Designing a minibinder for a Streptomyces thioredoxin family protein

A surface that mixes oily and charged side chains poses a chemical problem: a binder has to cover the nonpolar parts without stranding charges away from water. The site on this target, a thioredoxin family protein from Streptomyces, presented such a mixture where a strand ran beside a helix. No binder described here was made or assayed; all structures and binding effects are predictions.

Target sequence: MIQVTSSEQYGELLNAEPKVIAMFTAGWCAPAKAITPEFESLSTQYETVAFLSIDIDTNEEVAGQYGASVLPMFIALREGQKVGTLKGADREGLRRMVRVFAAS

Starting 90-residue minibinder: NLEMIVREYEYKGYVIRVELELTEDEGELSFVVTYFVARAEDADPEKTILALGVQSGPVTIELWKNEDFIEEKINEALEDGKEEVDELLQ

In silico complex, binder last:
Amino acid sequence: MIQVTSSEQYGELLNAEPKVIAMFTAGWCAPAKAITPEFESLSTQYETVAFLSIDIDTNEEVAGQYGASVLPMFIALREGQKVGTLKGADREGLRRMVRVFAAS
Amino acid sequence: NLEMIVREYEYKGYVIRVELELTEDEGELSFVVTYFVARAEDADPEKTILALGVQSGPVTIELWKNEDFIEEKINEALEDGKEEVDELLQ
């Protein structure tokens, strides 16, 4: 999993990676921290998908672009275009989203 | 997964596919419902997904056998898929 540190890096990753799943998180959000190990585990299983971790407090421009109002929030992007959203620490939903998206 | 129900619908030139799945993890049963949106003309809509969404939650075998529960989850996902299509058409 890649920890995003700037909006420039985020743009470069979207341009370089055909399939991206971005997790919006925060250090103060316990549900987001609790699901992070699952997100990391999925990132090692699905190597055709780039898994991004985006802390909303240090990436305000990117977070504002997607309206990250519920944390954690997961966005699937194909060739830089949002194709899916999952809101909340839904482990089974996350596993399903990843499996379906990776196979697409 | 233990069981899967698949439905497909056409809406304004798009296909909305809904998959409702019964799954088990660490002894706990869950439903997982997924919708996919693709153009009706695409040869392989699973490879050309324009939108997807997922919802899951706990379930019992009794509830899974309840036809009203099954139809409710499918219809909720279908309506979400229709909203995605309407958004694509804006």

At the start, the binder's fourth strand lay against the target strand around V83, while acidic binder residues met the target helix's R95, R96 and R99. A script chose the swaps, applying each set to the parent sequence, meaning the best design so far.

The first candidate was K47A+A51K. Binder K47, in a loop, grazed target A103 and S104, and A51, on the fourth strand, grazed target V83. Predicted affinity was higher, and both swaps were kept. A47 made no lasting contact, while K51 rested on V83 and hydrogen-bonded to the backbone of target K82. Lysine's long stem and polar tip plausibly suited this spot, though neither swap was tried alone.

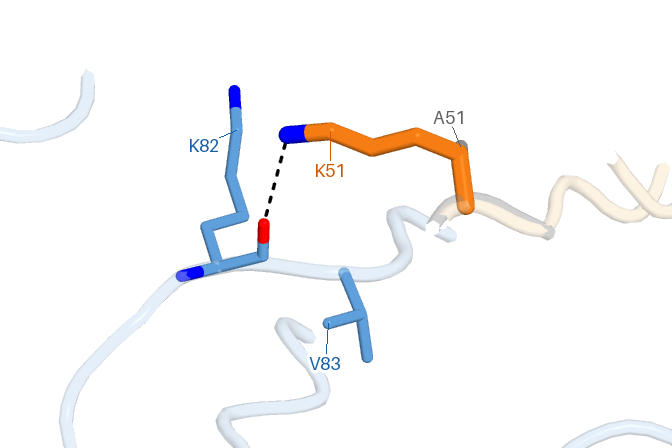
A51K beside target K82 and V83, with the old side chain gray, the new one orange and target residues blue. Each close-up shows one of several predicted models, with close polar atoms joined by dashes; some don't hold up in repeat predictions, and the text doesn't count them.

E19W+G53T replaced a second-strand glutamate that formed a salt bridge with target R96 and a fourth-strand glycine that brushed target T85. This candidate underperformed badly in silico. No reliable binding arrangement emerged, so lost charge pairing and crowding were only possible explanations.

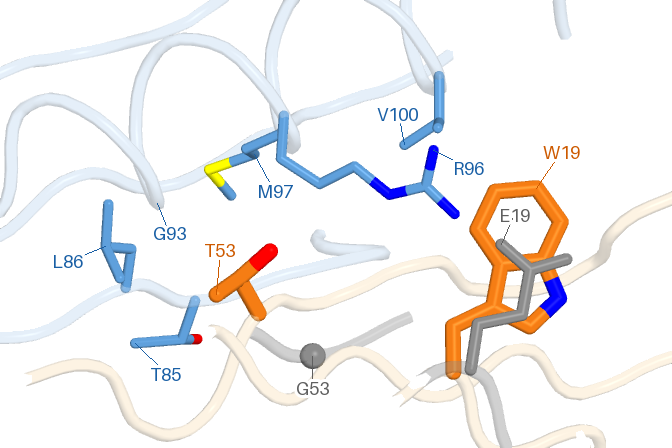
E19W+G53T overlaid on the parent's pose, near target T85 and R96.

In T23K+K51M, the second-strand threonine had only skimmed target E92, whereas the lysine had engaged target K82 and V83. The result was expected to be a much weaker binder, and its position on the target was uncertain. Methionine cannot donate lysine's hydrogen bond, but the added charge at 23 could also have mattered.

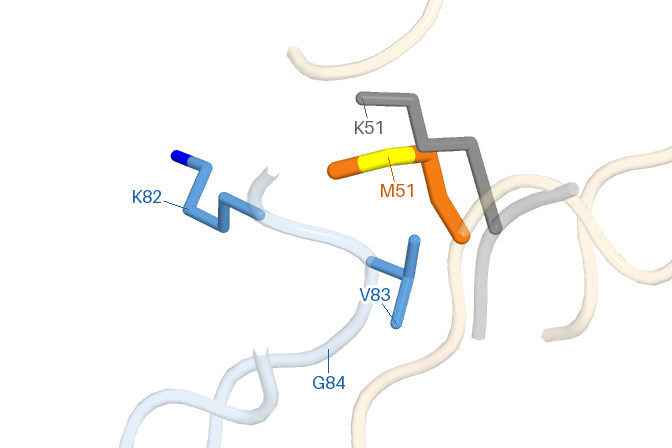
K51M with target K82, V83 and G84.

F36Y+V54S altered two nonpolar contacts: third-strand F36 against target V100, and fourth-strand V54 against target G93 and M97. Predicted affinity was far lower. The complex could not be modelled with confidence; perhaps the new hydroxyls were costly to bury against a greasy surface.

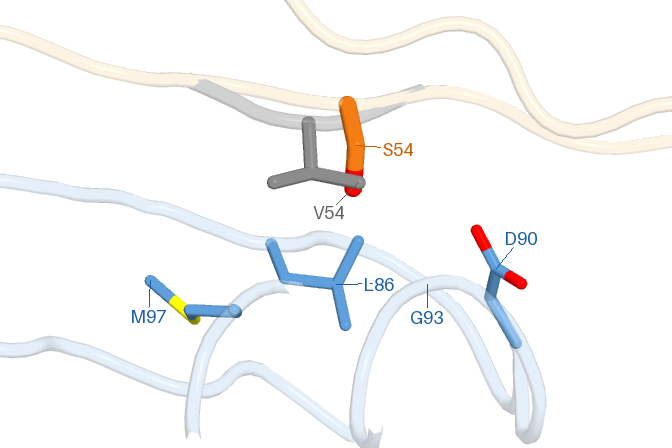
V54S among target L86, D90, G93 and M97.

V54W+S56N changed the same valine along with nearby S56, which hydrogen-bonded to target D90. It fell far below the parent sequence in silico, with no dependable pose. Tryptophan may have been too large for the valine's space.

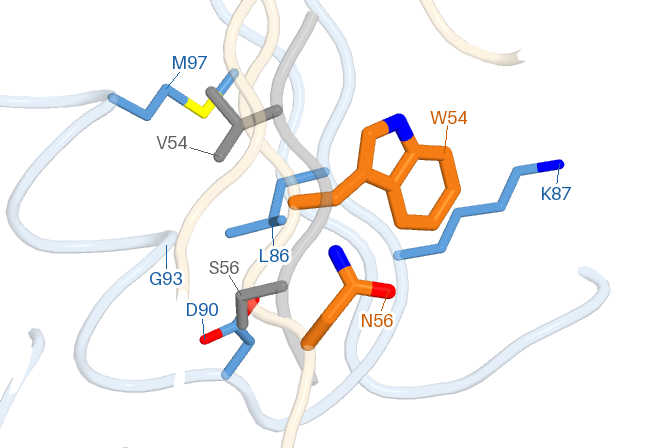
V54W+S56N laid onto the parent's pose, by target D90, G93 and M97.

Next came A38L+L52F. Third-strand A38 had no regular partner, while fourth-strand L52 lay against target G84 and M97 and paired its backbone with target V83. Predicted affinity was far higher, and this became the parent sequence. L38 still made no steady contact, but F52 extended its packing to target A76, V83, V100 and F101. The backbones of F52 and V54 paired with target T85, binder E26 reached target R91, and binder S30 met target E92, although S56 lost its backbone bond to D90. The ring probably filled the hollow between strand and helix more fully, though a contribution from L38 could not be excluded.

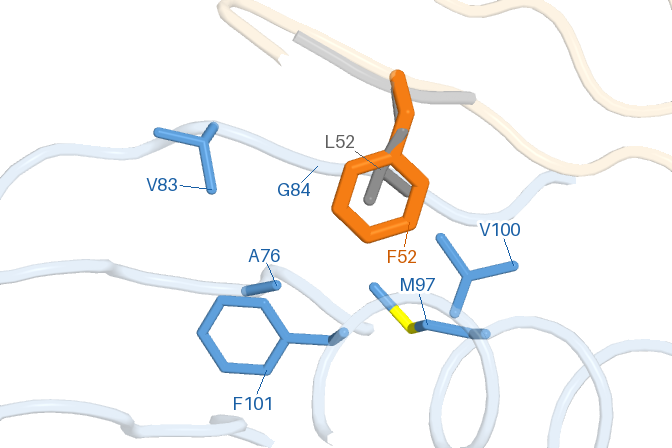
L52F amid target A76, V83, G84, M97, V100 and F101.

V32L+Q55G involved a third-strand valine resting on target E92 and R96 and a fourth-strand glutamine lying along target K87. The candidate was expected to be a far weaker binder. L32 retained only R96, G55 just grazed target D90, and binder D25 and E26 lost their salt bridges to R91. A bulkier leucine may have shifted the sheet, or glycine may have loosened the strand.

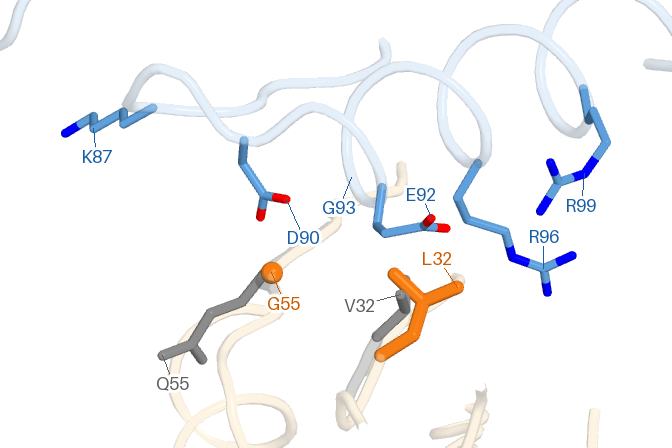
V32L+Q55G with target K87, D90, E92 and R96.

D25R+K51L reversed a second-strand charge that paired with target R91 and R95 but sat near target E92, and replaced the lysine bonded to K82. It underperformed in silico. R25 bridged to E92 but faced the like charge of R95, and binder E26 lost R91. L51 kept V83 without the hydrogen bond. One favorable new pairing apparently did not cover these losses.

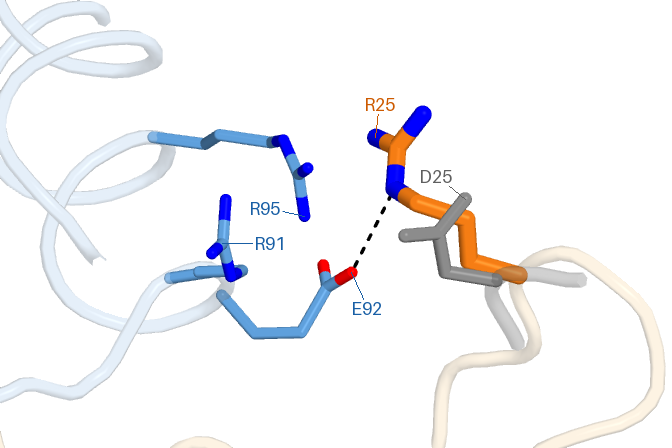
D25R beside target R91, E92 and R95.

Before V54N+S56Y, binder V54 paired with the backbone of target T85 and K87 and nestled among L86, G93, R96 and M97; binder S56 bonded to K87, D90 and G93. Predicted affinity dropped steeply. With no trustworthy structure to inspect, a buried amide and an oversized tyrosine were both plausible causes.

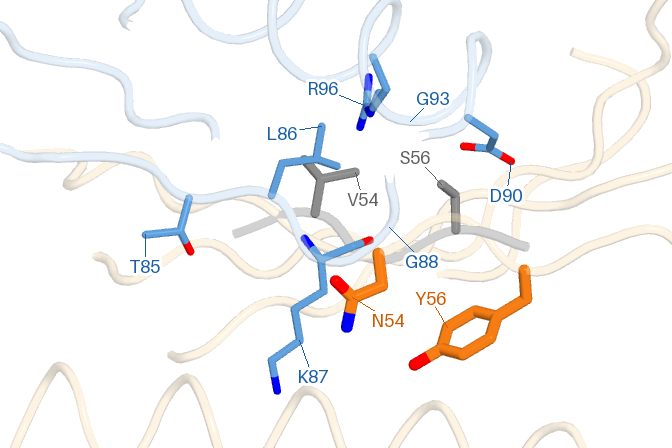
V54N+S56Y overlaid on the parent's pose, near target T85, K87, D90 and G93.

F52Y+D80A added a hydroxyl to the ring in the nonpolar hollow and removed a second-helix aspartate paired with target K87. A weaker binder was expected. Y52 kept most of the packing and hydrogen-bonded to the backbone of target M97, but lost F101, and A80 had no steady partner. Either a poorer ring fit or the missing salt bridge could have been responsible.

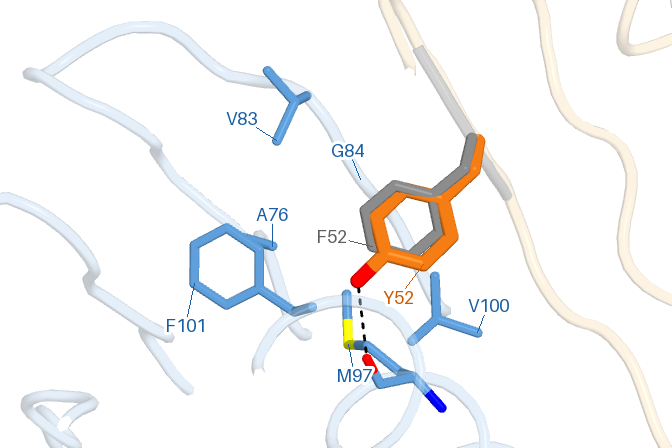
F52Y with target A76, M97, V100 and F101.

Q55A+S56G trimmed the glutamine lying on target K87 and the serine bonded to K87, D90 and G93. Predicted affinity was essentially unchanged, and the parent sequence stayed. G56 bonded to D90 through its backbone and binder V32 gained target G93, while several links to K87 disappeared. These two side chains seemed dispensable, at least when trimmed together.

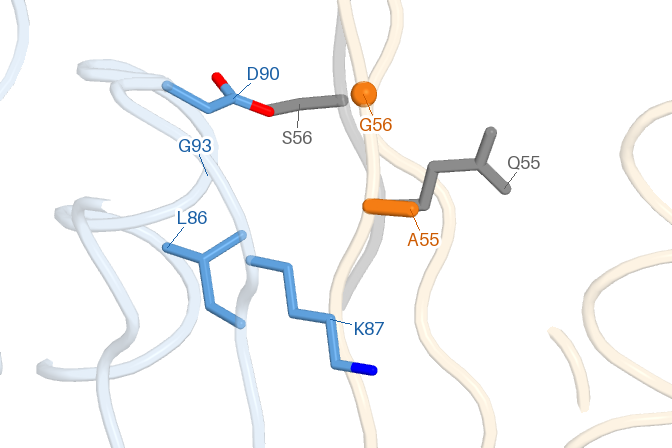
Q55A+S56G near target L86, K87, D90 and G93.

E19G+F36Y changed the binder's partners for target R96 and V100, respectively. In silico, it underperformed by a wide margin. Y36 still touched V100, but G19 made no lasting contact, and binder T34 also lost its hydrogen bond to R96. That suggested a cost to leaving the arginine unpaired, although tyrosine's effect was not isolated.

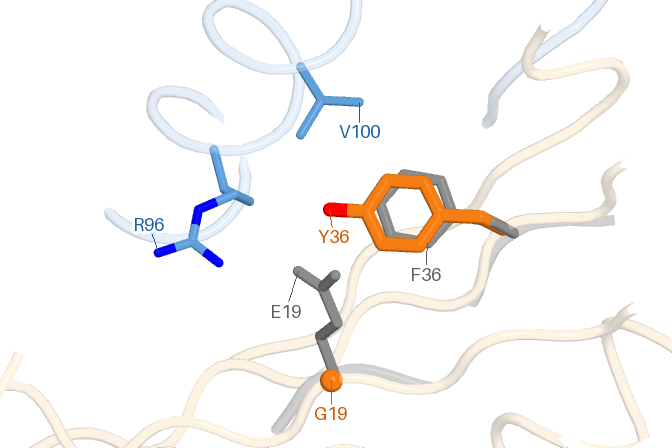
E19G+F36Y with target R96 and V100.

L50W+V54H put rings on the fourth strand, where L50 had brushed target V83 and V54 had sat against L86 and the target helix. Predicted affinity was much lower, and no convincing complex formed. Histidine may have been too bulky and polar for position 54, consistent with a snug, oily space.

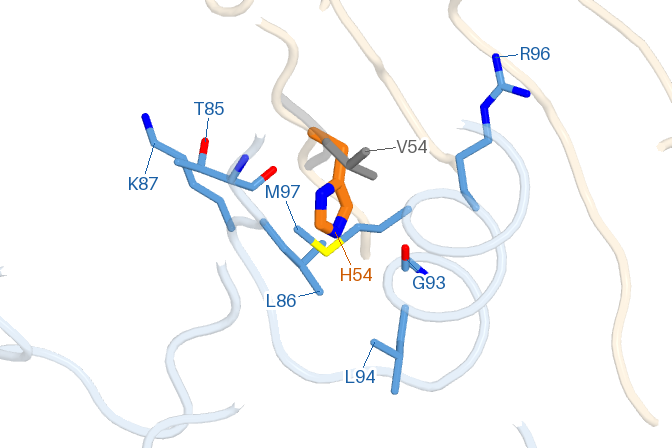
V54H laid onto the parent's pose, among target L86, G93, R96 and M97.

S30V+I49H replaced a third-strand serine touching target E92 and a loop isoleucine whose backbone bonded to target R78. This candidate outperformed the parent sequence in silico and took its place. V30 contacted both D90 and E92, while H49 hydrogen-bonded to R78 and leaned on target V100. Binder E46 also gained a salt bridge to R96. Valine's preference for strands and a better-seated loop may each have helped.

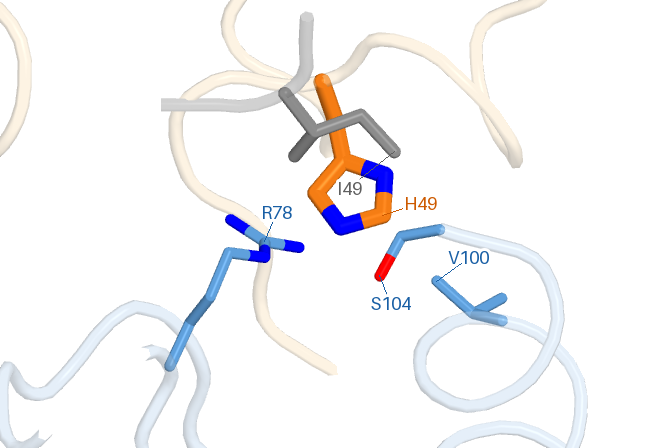
I49H beside target R78, V100 and S104.

E19Y+E21Q neutralized two second-strand acids: E19, paired with target R96, and E21, which by then had no steady contact. Computed affinity was lower. Y19 found no partner and Q21 only skimmed R96, again hinting that the negative charge at 19 was useful.

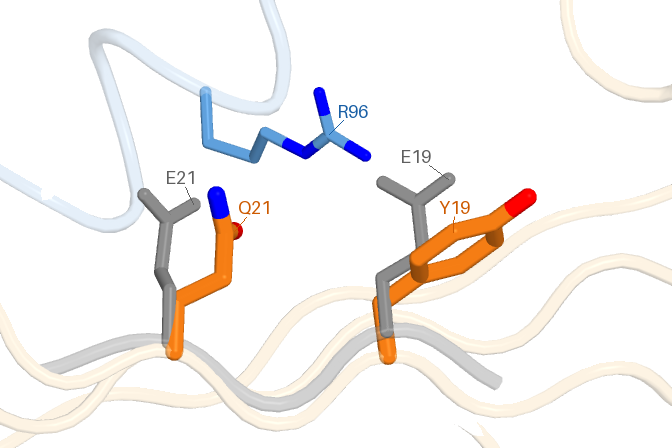
E19Y+E21Q near target R96.

A47Y+K51A changed the loop alanine that grazed target A103 and S104 and the lysine that held K82 and V83. The pair was expected to give a much weaker binder. Y47 added no contact, A51 lost the hydrogen bond and scarcely reached V83, and binder V54 lost its backbone pairing with target K87. The lysine may have helped keep the strand seated.

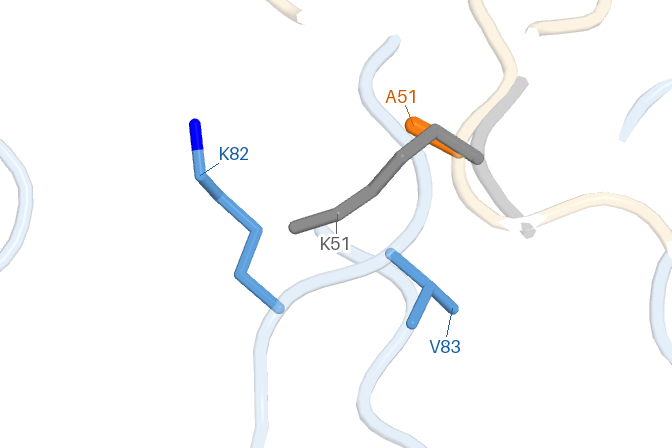
K51A with target K82 and V83.

T34D+E46L altered two partners of target R96, the hydrogen-bonding threonine on the third strand and the salt-bridging loop glutamate. It underperformed severely in silico and could not be placed reliably. Moving an acid from 46 to 34 apparently was no substitute, perhaps because aspartate suits strands poorly.

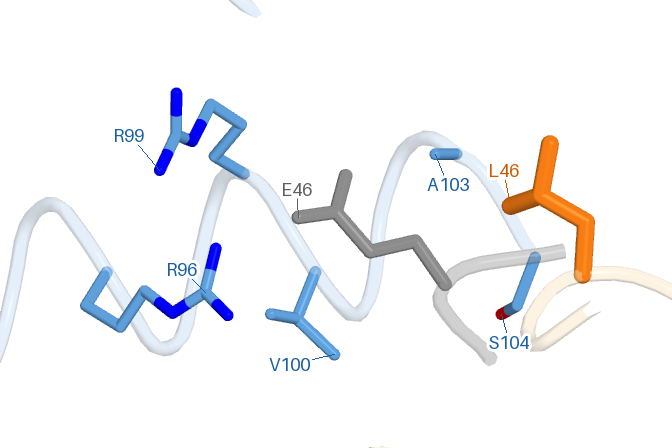
E46L overlaid on the parent's pose, near target R96, R99 and V100.

The best design carried S30V+A38L+K47A+I49H+A51K+L52F. Its predicted affinity was far higher than the starting design's, and its interface was modelled with confidence.

Final sequence: NLEMIVREYEYKGYVIRVELELTEDEGELVFVVTYFVLRAEDADPEATHLKFGVQSGPVTIELWKNEDFIEEKINEALEDGKEEVDELLQ

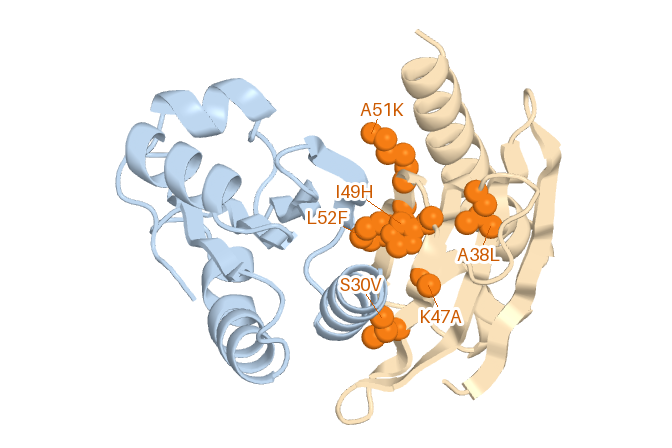
The final complex, with the target pale blue, the binder pale orange and side chains that differ from the start as orange spheres.

The predictions favored a binder strand that paired its backbone with target V83, T85 and K87 and turned nonpolar side chains toward the neighboring helix. That meant phenylalanine at binder position 52, reaching target M97, V100 and F101, and a compact valine at 54, over target G93. Lysine at 51 added a bond to the target backbone, while valine at 30 and histidine at 49 extended the edges. Around this core, the favored binder answered positive charges with acids and a hydroxyl: E19, T34 and E46 for target R96, D25 for R91 and R95, E26 for R91, and D80 for K87.

Because swaps came in pairs, individual effects remained inferences. Still, the predictions disfavored every candidate that put a polar or bulky residue at binder position 54, removed the acid at 19, replaced the lysine at 51, or turned the phenylalanine at 36 or 52 into tyrosine. Alanine at 55 together with glycine at 56 was tolerated.